Mutating a minibinder against a PemK-like, MazF-like toxin

The binder covered a surface of strands and loops on its target, a PemK-like, MazF-like toxin from an Alkalibacterium type II toxin-antitoxin system. This surface combined a patch of aliphatic and aromatic side chains with a neighbouring region rich in lysine and arginine. All structures and binding outcomes described here are computational predictions, and none comes from an assay.

Target sequence: MHGSKMMNKTISPNDVVGLYVSYLDGTGGKRRPVLILKTYKEELSFFRLTSQYESKSSKIRKQYYPIKHWKEAGLKKPSWIDVGSVLKVNRTHLDSVTKIGALDTDDIDGLAQFIKKIDYHK

Starting binder sequence: MTNLEAIKIFQKGLKKYGKKYGPKEITVLIKIILNLQISDGVKEKSLKSWVKAFKKDPSLKTLKKIMKKLAKELDKEDDDYEDENQ

Structure prediction before any mutation:
Amino acid sequence: MHGSKMMNKTISPNDVVGLYVSYLDGTGGKRRPVLILKTYKEELSFFRLTSQYESKSSKIRKQYYPIKHWKEAGLKKPSWIDVGSVLKVNRTHLDSVTKIGALDTDDIDGLAQFIKKIDYHK
Amino acid sequence: MTNLEAIKIFQKGLKKYGKKYGPKEITVLIKIILNLQISDGVKEKSLKSWVKAFKKDPSLKTLKKIMKKLAKELDKEDDDYEDENQ
Repeated sequence: MHGSKMMNKTISPNDVVGLYVSYLDGTGGKRRPVLILKTYKEELSFFRLTSQYESKSSKIRKQYYPIKHWKEAGLKKPSWIDVGSVLKVNRTHLDSVTKIGALDTDDIDGLAQFIKKIDYHK
Repeated sequence: MTNLEAIKIFQKGLKKYGKKYGPKEITVLIKIILNLQISDGVKEKSLKSWVKAFKKDPSLKTLKKIMKKLAKELDKEDDDYEDENQ
């Protein structure tokens, strides 16, 4: 190793990342995968990912895009993108952000078409 | 009540009470918001209860109680995805 190489990866649109947020007083924390939509300074905009499709109401499930190539995106389970809202966080409030992978072009295009279809039918 | 609806209520609370809050209240409220944003399986009944408690009494004690209950629900969903320790 040449000593200057860091494994700090830049987070970009269409990246799948794990966000980690601790609870209170060192009582643990939760890491969840999300799809990055936009980065600006310390602000991350994202959609949540979930593997819990069947436990949701039919109304909620209508807003879930089924990722076609979830394994290639670095996910361990079949996963959906919750397009119900764009969420935003200041990354300085997160304990860590870890790159898992990225959506491939088929899913980038499929997601865009899925969002358009929902907007027209609302 | 959905996660998004609860998130919006707590975010509005941060604006409404932020100038009167001290650092501890702000920290816990931000943690509630962040954990709801990344949560996957919080029960609708729980969300309603926590929002009602927050609207009634937005004190640090209430915020900590909400966060502890939220943490308990999130621990039920620990194997949705894990990174190995880095």

In the starting model of the 86-residue binder, helix 2 lay across target L19, V21, L87 and V89, and the loop after it reached target R48. Helix 4 rested against target Y23 and L24, and an acidic tail ran past target K30, R31 and R32. Each mutant was made from the best design so far and compared with it.

Mutant 1. K31S gave a loss of predicted affinity. Binder K31, in helix 2, had hydrogen-bonded to the side chain and backbone of target S22 and leaned against target Y23. Serine touched only target L24. Although it could also donate a hydrogen bond, it was probably too short to reach the lysine's partners. The starting design was retained.

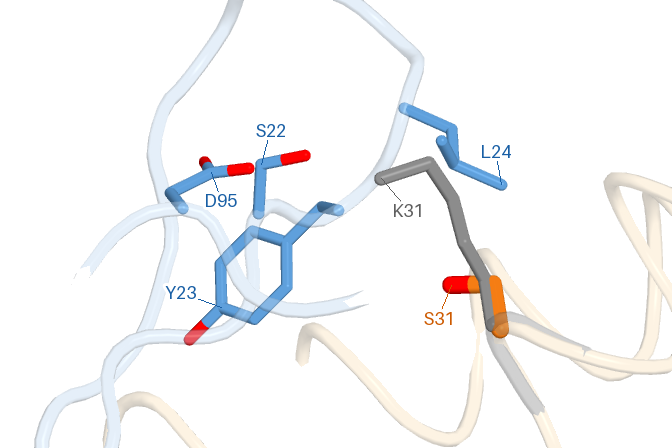
K31S beside target S22, Y23, L24 and D95, with the old side chain in gray, the new one in orange and target residues in blue. In every panel, a dashed line is a polar contact in that particular model; some don't hold up in repeat predictions, and the text doesn't count them.

Mutant 2. With E82L and D83T together, predicted binding was about the same. In the binder's tail, E82 had only grazed target K76, whereas leucine settled against target R31, R32 and P33. Threonine gave up the salt bridge from binder D83 to target R31 and found no lasting partner. The changes may have offset each other, or neither may have mattered much. The pair was not kept.

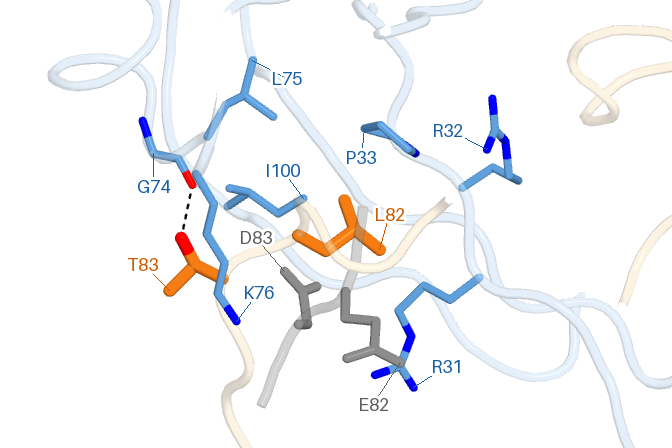
E82L and D83T near target R31, R32, P33 and K76, with the old binder superimposed on the new pose.

Mutant 3. Computationally, the binder carrying D40M bound better than the best design so far. Binder D40, in the loop after helix 2, had formed salt bridges with target R48 and K56 and a hydrogen bond to target T50. Methionine instead nestled among target R48, T50, Y64 and D82, while binder N3 and the backbone of binder L36 and Q37 gained hydrogen bonds to target R48. A flexible nonpolar chain apparently suited this site, and removing the aspartate may have freed the arginine for other partners. D40M was carried forward.

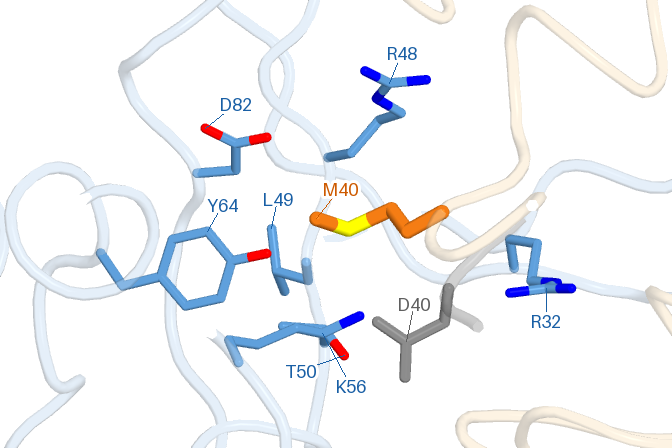
D40M among target R48, T50, K56, Y64 and D82.

Mutant 4. Given K31Y and I38M, both in helix 2, the binder was predicted to bind much less readily. Tyrosine lost the lysine's hydrogen bonds to target S22, although it bonded to target D95 and touched target V21, S22 and L24. Methionine kept the isoleucine's contacts with target L19 and R32, and added target V21 and a backbone hydrogen bond to target R32. Losing the bonds to target S22 echoed mutant 1, but the large drop could not be assigned to either mutation alone. Both were discarded.

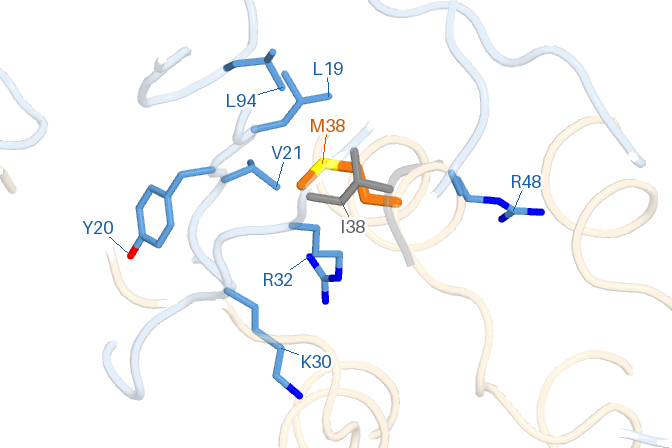
I38M among target L19, V21, K30 and R32.

Mutant 5. The combination of L74F and D83E left predicted affinity roughly level. In helix 4, phenylalanine preserved the leucine's contact with target Y23 and extended to target K30, to which its backbone also hydrogen-bonded. In the tail, D83 had scarcely met target R31 in the parent model, and glutamate lay against target K76 instead. The larger ring seemed to fit, but the pair brought no net benefit and was set aside.

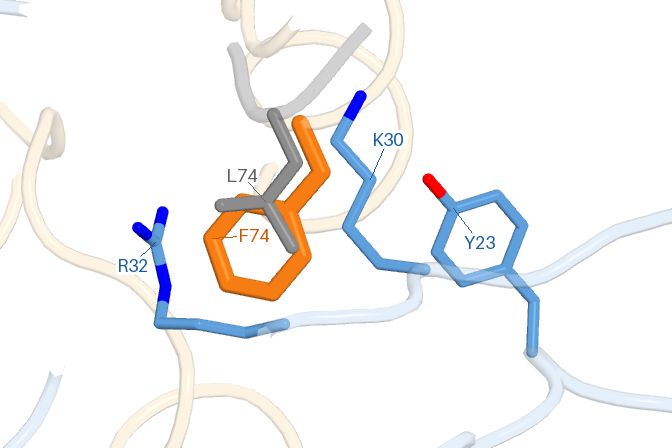
L74F beside target Y23, K30 and R32.

Mutant 6. With M40F, predicted binding suffered. Phenylalanine still met target R48, T50 and D82 and added target L49, but it lacked the methionine's contact with target Y64. The hydrogen bonds from binder N3, L36 and Q37 to target R48 also disappeared. Hydrophobicity alone was evidently insufficient in this loop position, perhaps because a rigid ring could not follow the contours of the site. Methionine stayed.

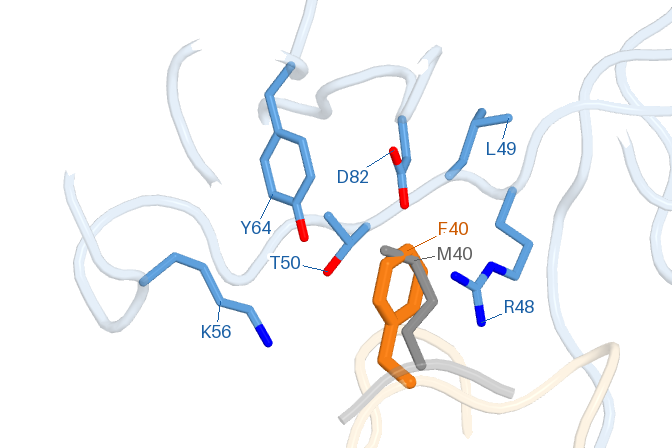
M40F among target R48, L49, T50, Y64 and D82.

Mutant 7. In the calculations, the E84Q binder compared favorably with the best design so far. Near the end of the tail, a salt bridge to target K76 became a neutral hydrogen bond and a close contact with the same lysine. Farther away, binder N35 regained contact with target V21, and binder I38 gained contact with target K30 and a backbone hydrogen bond to target R32. Helix 2 may have seated better, but the local exchange did not readily explain the gain. E84Q joined D40M.

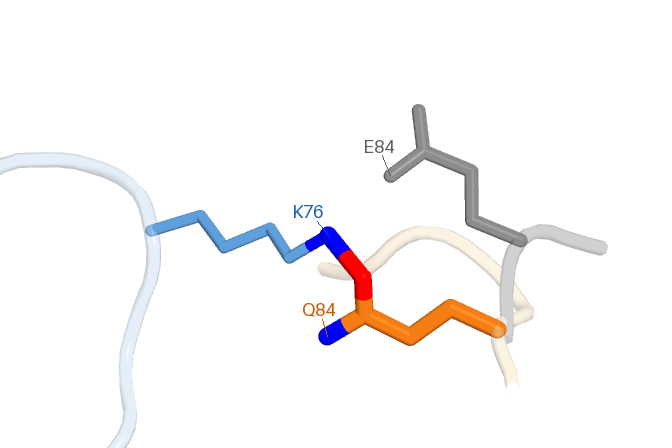
E84Q beside target K76.

Mutant 8. Once it carried M40Q, the binder was expected to bind the target less readily. In the parent model, methionine touched target R32, R48, T50, Y64 and D82. Glutamine retained only the contact with target R48 and a hydrogen bond to target Y64, and binder K31 lost a salt bridge it had formed with target D95. Glutamine resembles methionine in length and flexibility, so the aspartate, phenylalanine and glutamine results together suggested a need for a chain both pliable and nonpolar. The mutation was dropped.

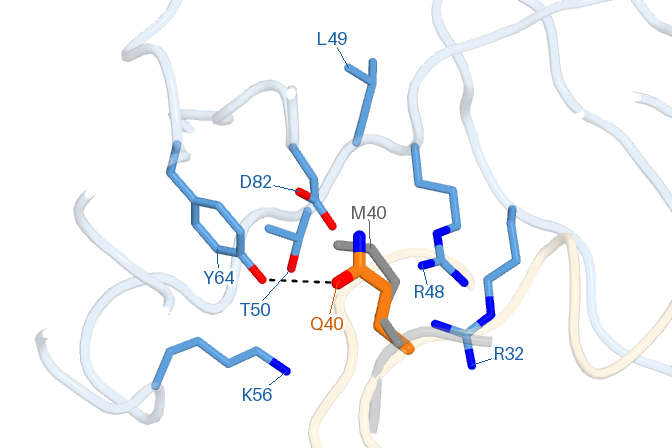
M40Q among target R32, R48, T50, Y64 and D82.

Mutant 9. M67I with D79V produced no clear change in predicted affinity. In helix 4, isoleucine covered target Y23 and L24 as methionine had, consistent with either nonpolar chain serving there. In the tail, valine lay against target K30, and the backbone hydrogen bond from binder D79 to target K77 was lost. Neither mutation was carried forward.

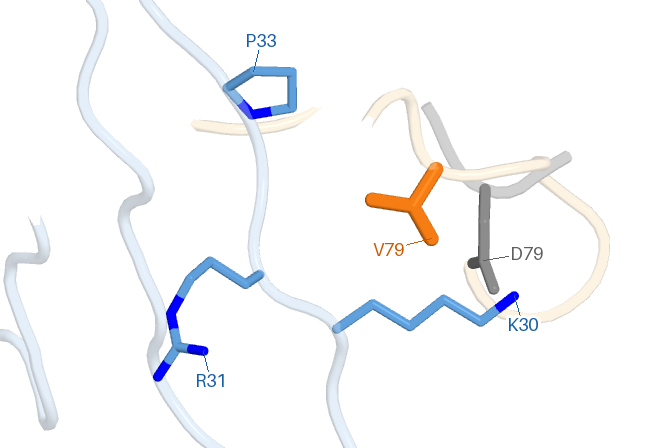
D79V near target K30, R31 and P33.

Mutant 10. In the case of I38Q, predicted binding suffered greatly. At the end of helix 2, isoleucine had fitted against target L19, V21, K30 and R32. Glutamine kept target L19 and R32, including the backbone hydrogen bond to the latter, but withdrew from target V21 and K30. Binder K31 also lost its salt bridge to target D95. The likely cost was placing a polar amide in a greasy site that offered nothing to replace its bonds to water. Isoleucine was retained.

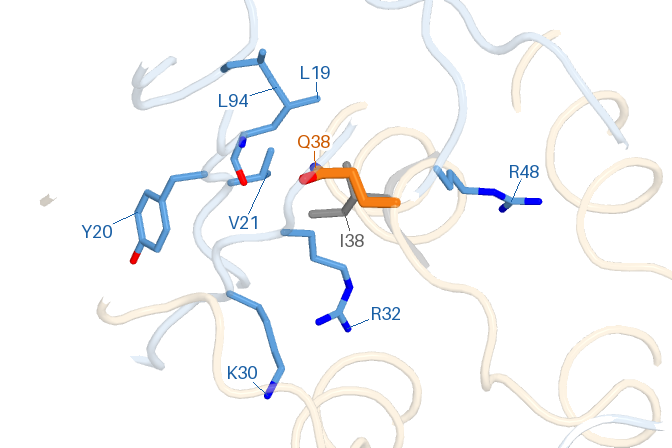
I38Q among target L19, V21, K30 and R32.

Mutant 11. The binder carrying D83E alone was computed to bind comparably to the best design so far. Aspartate had formed a salt bridge with target R31 in the parent model, whereas the longer glutamate held no persistent contact. Together with mutants 2 and 5, this suggested that the bridge contributed little, as is common for exposed ion pairs on mobile tails. The mutation was not kept.

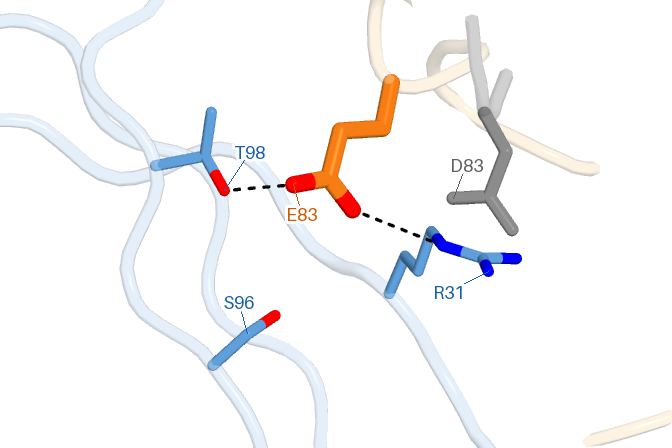
D83E near target R31, S96 and T98.

Mutant 12. With N35L and D78K introduced, the binder was predicted to bind more readily. In helix 2, leucine touched target V21 and Y23 just as asparagine had, but presented a wholly nonpolar side chain to them. In the tail, D78 had contacted target Q52 and made a backbone hydrogen bond to target K30, while lysine had no regular partner. Nearby, binder D80 gained hydrogen bonds to target Q52 and K77, and binder Y81 reached target T50. Better hydrophobic matching and a rearranged tail were both plausible causes, and no mutant separated them. Both mutations were carried forward.

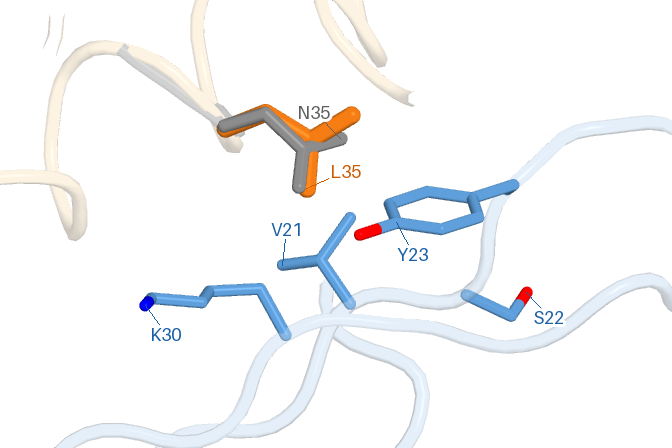
N35L beside target V21, S22, Y23 and K30.

Mutant 13. L34R with D79L lowered predicted affinity. In helix 2, arginine kept the leucine's contacts with target V21, V89 and H93 and added a hydrogen bond to the histidine, but it brought a charge onto a largely nonpolar patch. In the tail, leucine forfeited the salt bridge that binder D79 now made with target K30. Since valine had been tolerated at binder position 79, the arginine was the likelier culprit, though it was not tested alone. The pair was rejected.

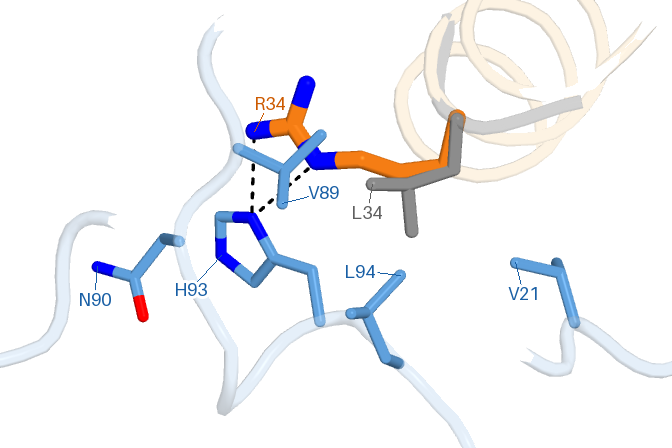
L34R among target V21, V89, H93 and L94.

Mutant 14. As for I38L with D80E, predicted binding was essentially unaffected. Leucine reproduced the isoleucine's contacts with target L19, V21 and K30 and also touched target R32, suggesting that another branched aliphatic chain could fill this site. In the tail, glutamate kept hydrogen bonds to target T50, S51 and K77, but lost the aspartate's salt bridge to target R32 and its contacts with target Q52. Neither mutation was adopted.

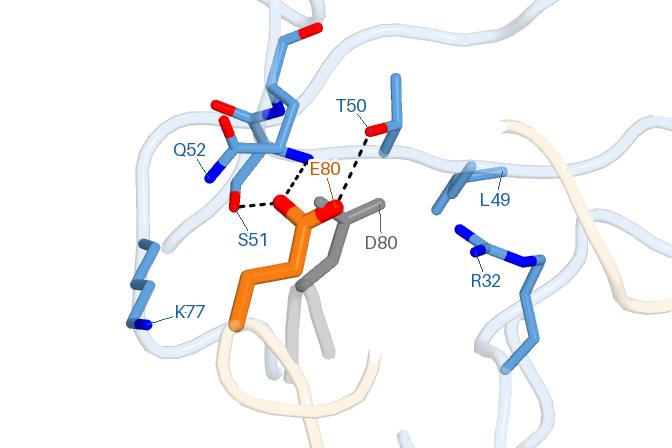
D80E among target R32, T50, S51, Q52 and K77.

Mutant 15. Computationally, the D79S binder performed much like the best design so far. Serine exchanged the salt bridge to target K30 for a hydrogen bond to target Q52 and a backbone hydrogen bond to target K77. This tail position therefore seemed not to require a negative charge, which strengthened the suspicion that L34R had caused the loss in mutant 13. Aspartate remained.

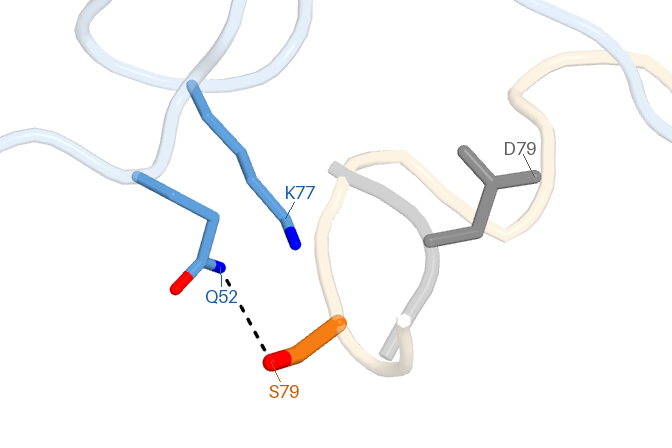
D79S near target Q52 and K77, with the old binder superimposed on the new pose.

Mutant 16. Bearing L34M, the binder was predicted to bind about as before. Methionine stayed against target V21 and H93 and traded target V89 for L94, while binder Q37 lost its backbone hydrogen bond to target R48. The patch appeared to accept another uncharged, nonpolar chain of similar size. The mutation was not kept.

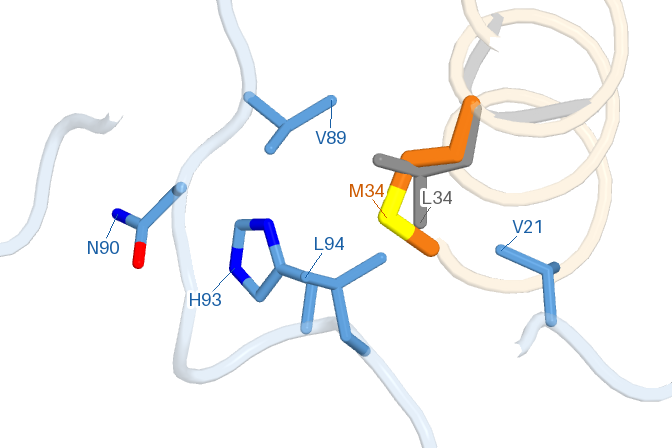
L34M among target V21, V89, H93 and L94.

The best design overall was mutant 12, which carried N35L, D40M, D78K and E84Q. It was predicted to bind far better than the starting design, and its interface was modelled with confidence.

Final binder sequence: MTNLEAIKIFQKGLKKYGKKYGPKEITVLIKIILLLQISMGVKEKSLKSWVKAFKKDPSLKTLKKIMKKLAKELDKEKDDYEDQNQ

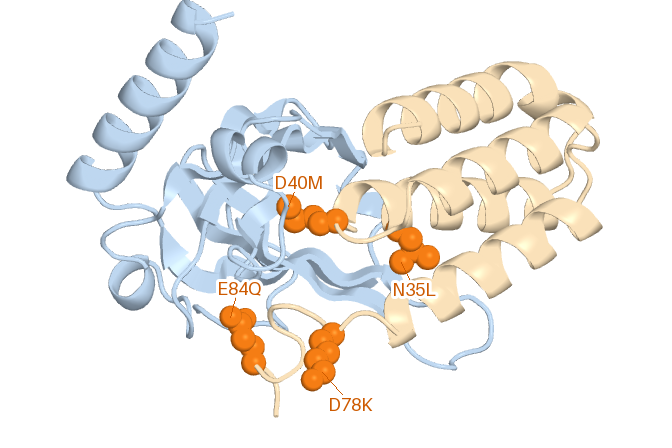
The final complex, with the target in pale blue, the binder in pale orange and the side chains that differ from the start as orange spheres.

For this target, the predictions favored a nonpolar face on helix 2 over target L19, V21, Y23 and V89. That meant isoleucine or leucine at binder position 38, leucine or methionine at 34, and probably leucine at 35, although it arrived together with D78K. Binder position 40 did best with a flexible, nonpolar methionine among target R48, T50 and Y64, and position 31 with a lysine long enough to reach target S22 and D95. Helix 4 supplied nonpolar cover for target Y23 and L24, with some latitude at binder positions 67 and 74.

In the tail, binder D80 and Y81 held the region around target T50 and S51, while positions 79 and 83 tolerated losing their salt bridges and position 84 did better as glutamine than as glutamate. The predictions argued against a polar amide at binder position 38, an acid, amide or phenyl ring at 40, a short serine at 31 and, less certainly, a charge at 34. Despite the target's many basic residues, they favored well-fitted nonpolar contacts over simply preserving every acidic side chain on the binder.